The target is a DUF4404 family protein from Spirosoma.

Target sequence: MNPDDQTLEEHKQQMLVFRQTMKEQHGEEFDTLLNSYKETLQTILDQMPGMAAVELADQMVDQLDADTTLDEDERELWKGLIVIAALEMDKLIDLL

Starting nanobody, numbered sequentially along the chain: EVQLVESGGGLVQAGGSLRLSCVASGITFDNHNMAWYRQPPGNERDWVATIPPHVQVYADSVKGRFTVSRDNAKNTLYLQMNSLEPEDTATYYCWDNDNNIWGQGTLVTVSS

Folding the sequences together gives this model.
């Protein structure tokens, strides 16, 4: 196994742990919102040929970081939802 | 009975501005992924913008000219349209992606 394969596997495990942590903190509401975001990202990506879900997610995260009306817990919730949804859609996690 | 009702459409000269509203009733759309679409006369419905909670994503044709926002207290979605062009002429629809519910549409006509 080359080092890139081990590093990718470590990142996948980190994201799965993060997903589980967000689910434990927010319950079934997190799963519902996650599925809604996946559908929303797919709808947008259908209009943007050649864009990966993680690229779209980066743009959305930048907006969340700039939003001064969100407290830190809200920001982490929305960022987590977007990042996990994008990673799952690009098949960068749940490949196990 | 769930309804989305758009308003604010009308006739405007090129270069002008217009603000559309979409009022939801029968539901609370907090945390819903909402969107604006438009249908030019004789053409298919085109995506304009999508408004997940706290973020906005725009079609390239409207970036920098259109701004979407929501007011959860009023259960209302807004579309601010600036620097309007004749190709913006269309019936504009709001859409609740989570419930798959469309409004009735409001007509925007941009004249030269």

Every structure and every change in binding here comes from computer prediction, with nothing measured at the bench.

What does N97Q do in the binder's CDR3, where N97 hydrogen-bonds to the target's T40?

Prediction: The edit outperforms the starting design in silico and becomes the baseline. Q97 rests against T40 and hydrogen-bonds to the target's T43 and the backbone of E39. Glutamine carries the same amide on a longer arm, which probably helps it reach along this helix.

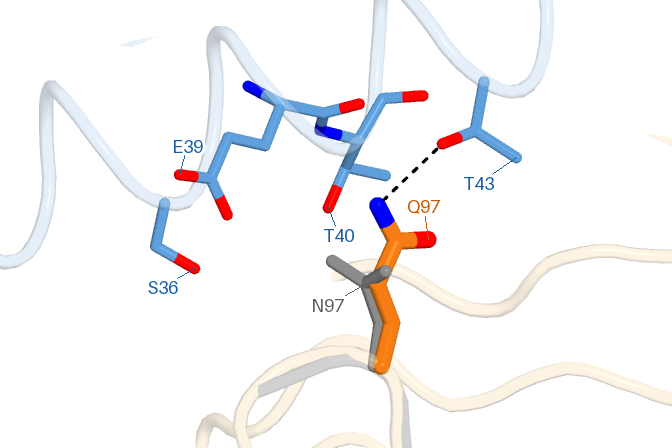
N97Q beside the target's S36, E39, T40 and T43, with the old side chain gray, the new one orange and target residues blue. Here and below, any dashes link polar atoms that lie close in one sampled model; the discussion ignores those that don't recur across predictions.

The binder's T50, in CDR2, lies against the target's I44. How does T50V, which replaces a hydroxyl with a methyl, fare?

Prediction: It underperforms the baseline by a wide margin in silico and is dropped. V50 still touches I44, while the binder's Q97 changes hydrogen-bond partners and its V57 loses the target's L56. The local contact does not explain the loss; threonine's small, polar side chain may help seat the loop.

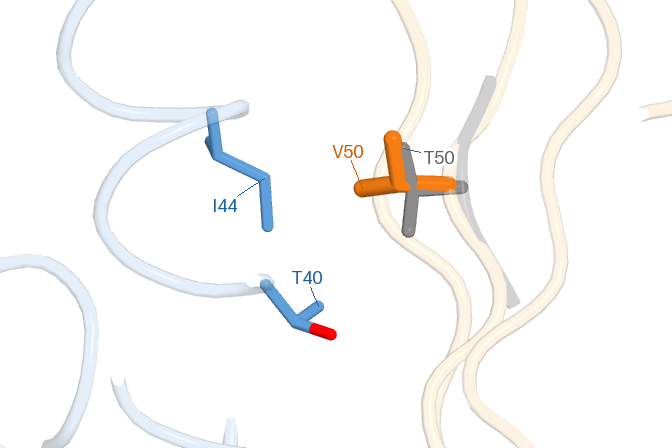
T50V with the target's T40 and I44.

Further along CDR2, the binder's P53 touches the target's Y37 and W78. What follows from P53I?

Prediction: In silico, this design greatly underperforms, so proline stays. I53 touches the same aromatic residues. Proline restricts the backbone, and the loss may reflect a change in loop shape that a contact alone cannot show.

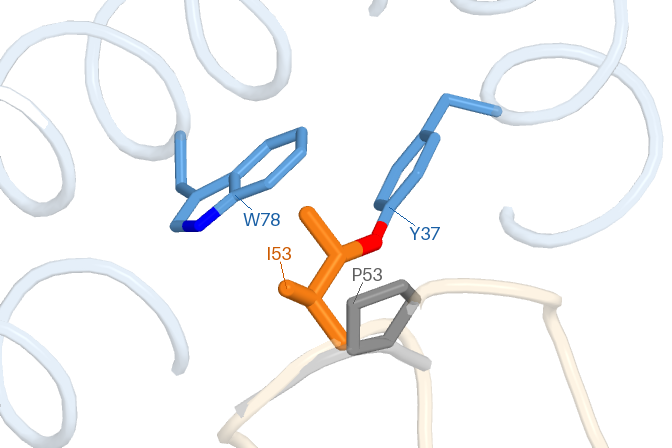
P53I with the target's Y37 and W78.

The next step is P52L/P53M/Q97S. In the baseline, P52 touches the target's M60, P53 meets Y37 and W78, and Q97 engages E39, T40 and T43. What is the combined effect?

Prediction: The combination heavily underperforms in silico and is discarded. The binder has no reliable placement on the target, so new contacts cannot be read. Losing P53 is a plausible contributor, but the edits cannot be separated.

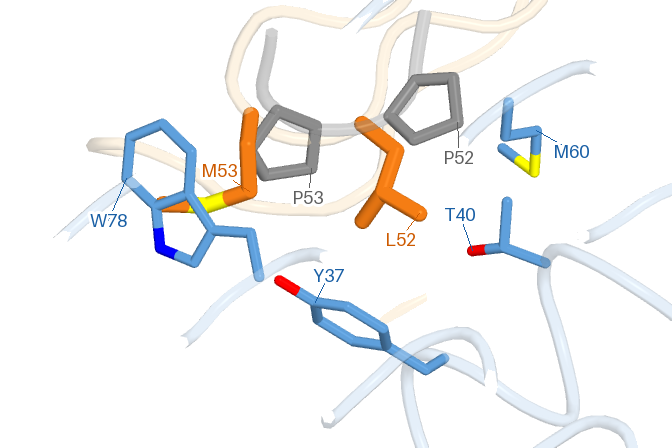
P52L and P53M with the target's Y37, T40, M60 and W78.

How about T50Y/Q97H/D98S? The binder's T50 touches the target's I44, Q97 engages E39, T40 and T43, and its CDR3 neighbor D98 hydrogen-bonds to S36.

Prediction: Here the design underperforms severely in silico, and the baseline stands. Y50 spreads across the target's T40, T43 and I44. H97 touches E39 and hydrogen-bonds to T40, while S98 only grazes S36. Added bulk at position 50 or the altered CDR3 hydrogen bonds could be responsible.

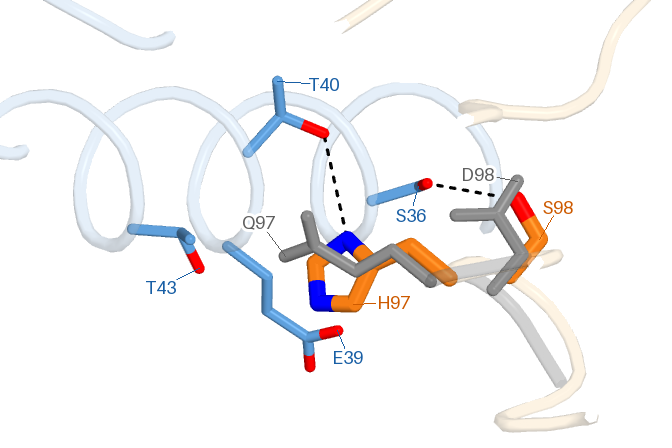
Q97H and D98S with the target's S36, E39, T40 and T43.

What happens with N31Y/P52I/H54Y? The binder's N31, in CDR1, touches the target's W78, while in CDR2 P52 meets M60 and H54 meets L70 and W78.

Prediction: Together these edits outperform the baseline in silico, and all are carried forward. Y31 stays on W78, I52 turns to the target's Y37 and I82, and Y54 adds L64 and E74 to its predecessor's partners. Larger side chains may cover this mostly hydrophobic patch more fully, though no single edit can take the credit.

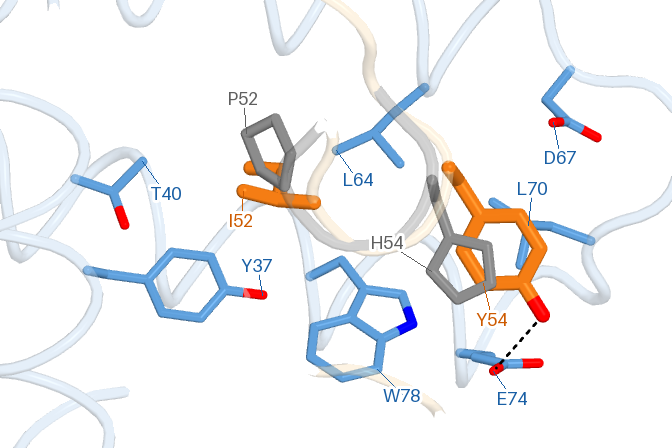
H54Y and P52I with the target's Y37, L64, L70, E74 and W78.

The binder's V55, in CDR2, sits against the target's M60, Q63 and L64. What does the polar substitution V55N bring?

Prediction: The edit underperforms sharply in silico and is set aside. N55 keeps touching M60 and hydrogen-bonds to its backbone and to Q63, but loses L64. Burying an amide costs it its interactions with water, and the new bonds probably do not repay that cost or the lost nonpolar contact.

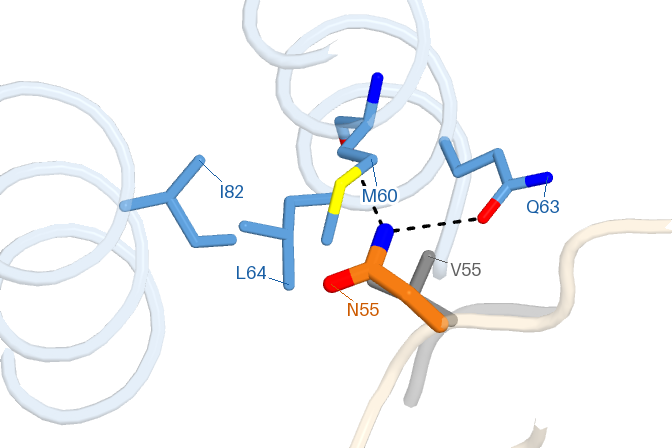
V55N with the target's M60, Q63 and L64.

In CDR1, the binder's N33 hydrogen-bonds to the target's T40. How does N33H compare?

Prediction: Histidine outperforms asparagine in silico, giving a new baseline. H33 keeps the bond to T40 and also leans on the target's Y37. A ring that can both hydrogen-bond and pack seems to suit this spot, even though the binder's I52 loses the target's I82 and its D98 loses the bond to S36.

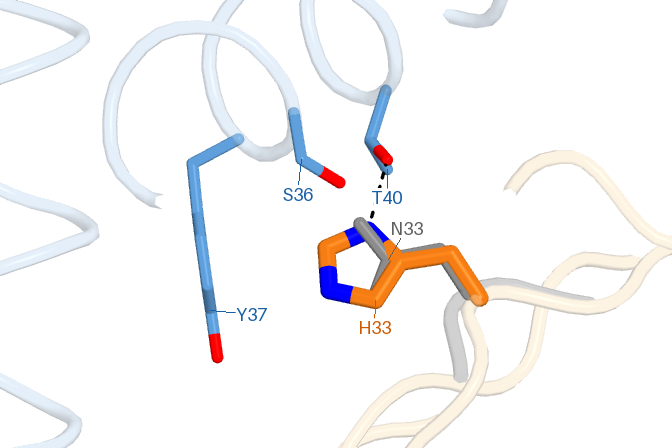
N33H with the target's S36, Y37 and T40.

What comes of Y31F/H33S/Y54M? The binder's Y31 touches the target's W78, H33 engages Y37 and T40, and Y54 lies against L64, L70 and W78.

Prediction: This set underperforms by a long way in silico and is not kept. F31 still meets W78 and S33 still bonds to T40, but S33 misses Y37 and M54 retains only L70. Losing the rings at positions 33 and 54 may leave the target's aromatics poorly covered, although neither edit is isolated.

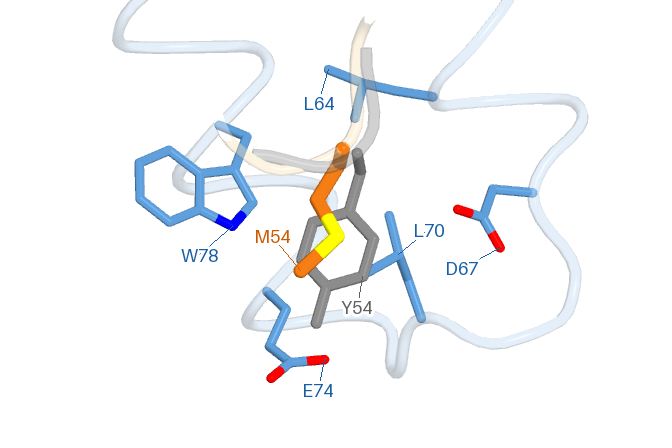
Y54M with the target's L64, L70 and W78.

What about Y54H alone, which restores the starting residue where the binder's Y54 touches the target's L64, L70 and W78?

Prediction: The two designs are about level in silico, and Y54 remains. H54 keeps L70 and W78, gives up L64 and hydrogen-bonds to the target's D67. The polar contact may offset the lost packing, which suggests that tyrosine here is not essential to the earlier gain.

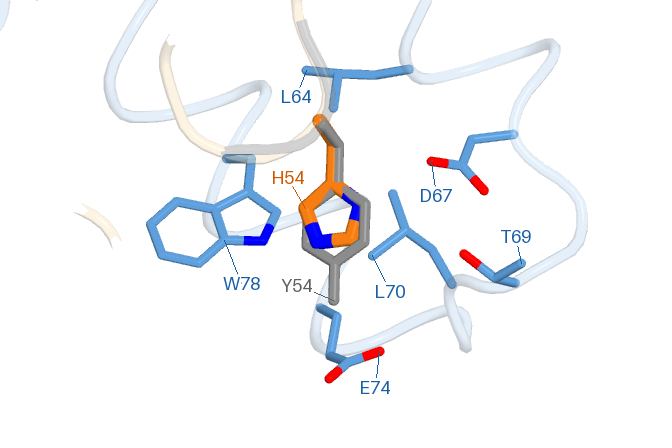
Y54H with the target's L64, D67, L70 and W78.

The next step is D30R/I52L/Y54H. The binder's D30, in CDR1, has no lasting target contact, I52 touches the target's Y37, and Y54 meets L64, L70 and W78. Where does this leave the design?

Prediction: It roughly matches the baseline in silico and is not adopted. R30 also finds no steady partner, L52 stays on Y37, and H54 bonds to D67 and touches L70. Leucine appears able to stand in for isoleucine, and the charge reversal probably lies too far from the target to matter.

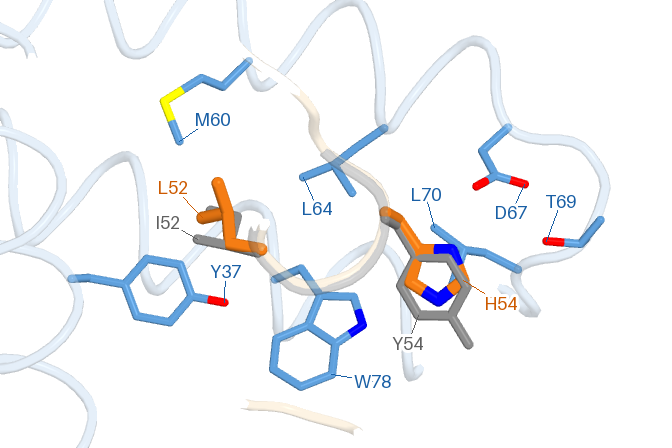
Y54H and I52L with the target's Y37, L64, D67, L70 and W78.

The binder's N100, in CDR3, makes no consistent contact with the target. What is the effect of N100D?

Prediction: Little changes in silico, and the baseline keeps N100. D100 is equally uninvolved, so its negative charge likely has nothing on the target to attract or repel.

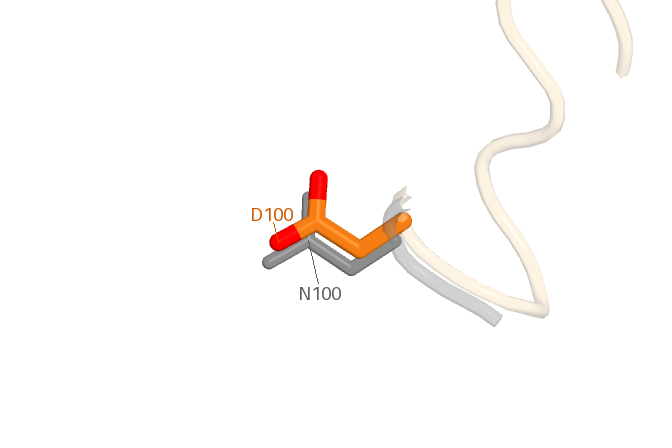
N100D, with no target residue close enough to be drawn.

How does CDR2 respond to I52D/P53Y/Y58F? The binder's I52 touches the target's Y37, P53 now touches just W78, and Y58 only brushes M48.

Prediction: The design underperforms drastically in silico and is discarded. No dependable binding arrangement emerges. A charge placed against a hydrophobic patch and the removal of proline are both plausible causes, and this step cannot tell them apart.

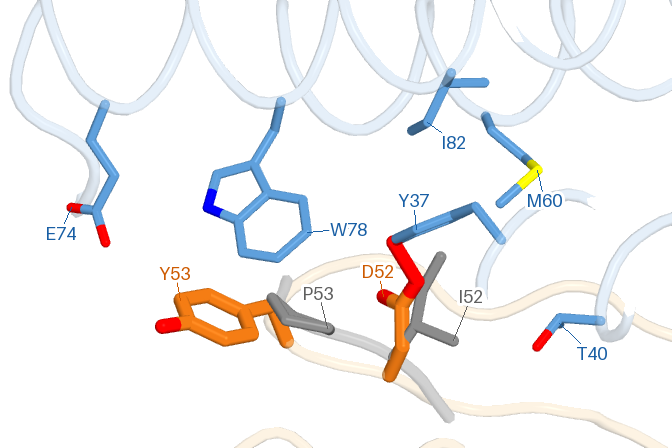
I52D and P53Y with the target's Y37, M60, W78 and I82.

What does P53W do, putting a large aromatic where the binder's P53 meets the target's W78?

Prediction: Tryptophan underperforms proline by a large margin in silico, so P53 is retained. W53 touches W78, but the binder's Y31 loses that same partner and its Q97 loses its bonds to the target's S36. A bulkier, less constrained loop may shift the rest of the binder.

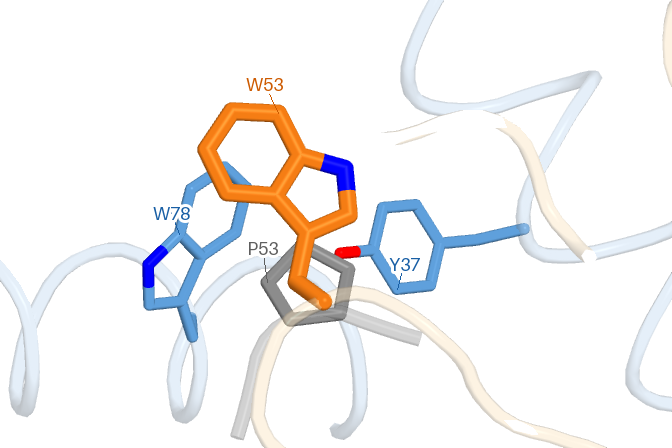
P53W with the target's Y37 and W78.

And P53H, with a smaller, polar ring in place of the binder's proline against the target's W78?

Prediction: This edit also greatly underperforms in silico and is dropped. H53 keeps W78 and adds a hydrogen bond to the target's Y37, while the binder's Q97 loses its bond to the S36 side chain. With aliphatic, aromatic and polar replacements all faring poorly, proline's compact, rigid shape is the likeliest explanation.

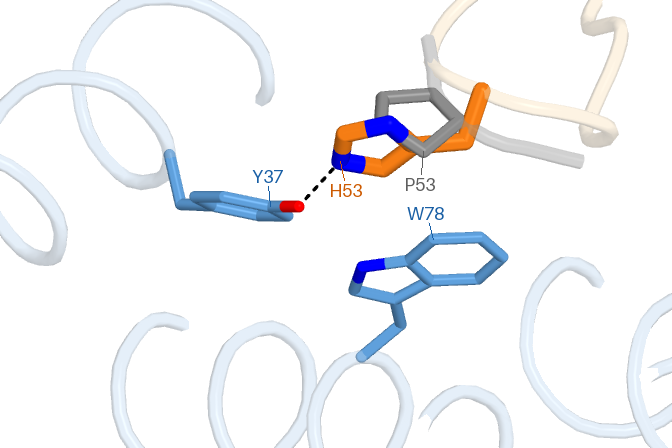
P53H with the target's Y37 and W78.

The binder's W95, in CDR3, touches the target's T43 in the starting design but only skims E39 in the baseline. What happens with W95T?

Prediction: The result is about even in silico, and W95 stays. T95 has no steady target contact, and the binder's H33 and D98 pick up contacts with the target's S36 as Q97 loses one. The tryptophan seems to contribute little to this interface.

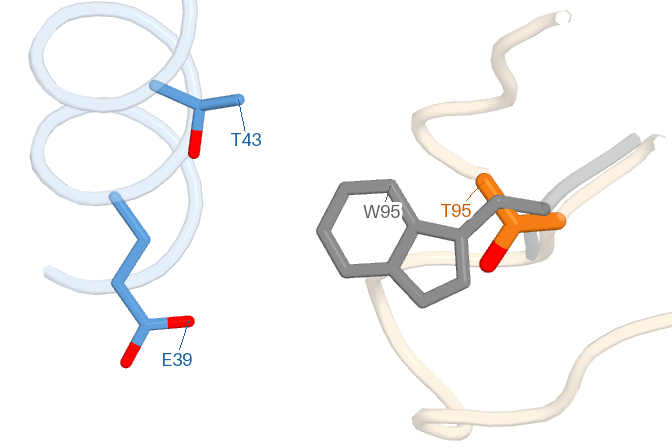
W95T with the target's E39 and T43.

The binder's Y31, in CDR1, rests on the target's W78. How does Y31L fare?

Prediction: Leucine performs on a par with tyrosine in silico, leaving the baseline unchanged. L31 also rests on W78, so nonpolar contact seems sufficient here without an aromatic ring.

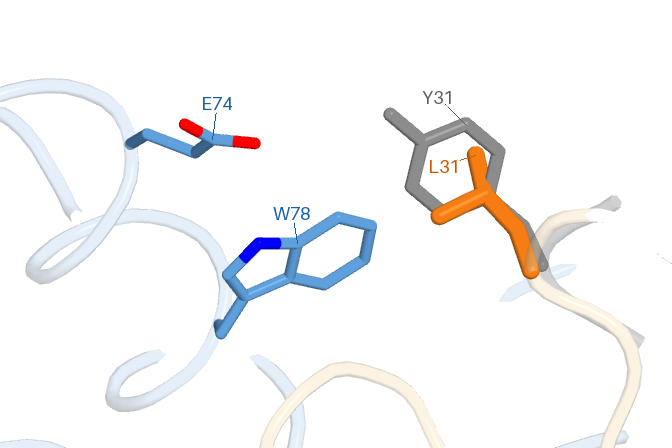
Y31L with the target's E74 and W78.

The best design overall carries N31Y/N33H/P52I/H54Y/N97Q. It far outperforms the starting nanobody in silico, and its interface is predicted with confidence.

Final sequence: EVQLVESGGGLVQAGGSLRLSCVASGITFDYHHMAWYRQPPGNERDWVATIIPYVQVYADSVKGRFTVSRDNAKNTLYLQMNSLEPEDTATYYCWDQDNNIWGQGTLVTVSS

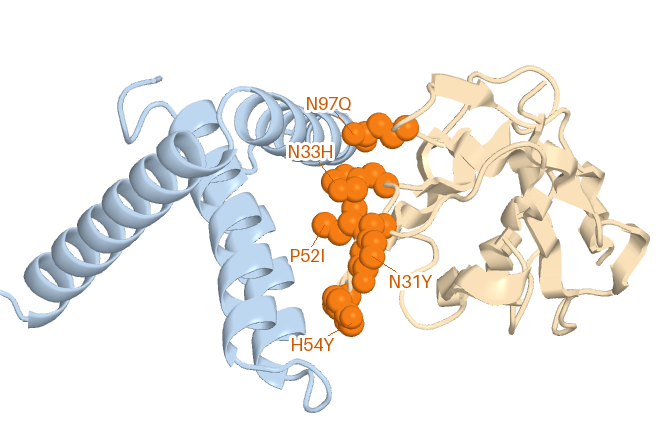
The final complex, with the target pale blue, the binder pale orange and the side chains that differ from the start as orange spheres.

The predictions favor a binder that covers the target's hydrophobic surface while hydrogen-bonding to the helix bearing S36, E39 and T40. On that polar side, they favor glutamine at binder position 97 for its reach, and histidine at 33 to bridge the target's T40 and Y37. On the hydrophobic side, they favor isoleucine or leucine at 52 against Y37, tyrosine or leucine at 31 against W78, tyrosine or histidine at 54 beside L70 and W78, and valine at 55 against M60 and L64.

The binder's W47, Q56 and V57 complete the modelled interface but are never varied. W47 covers the target's I44, Q47 and M48, the Q56 backbone bonds to Q63, and V57 touches I44 and M60. Binder positions 30, 95 and 100 appear tolerant of the edits tried. The predictions argue against replacing the binder's P53, exchanging its T50 for valine, or giving up nonpolar packing at 55, even for new hydrogen bonds.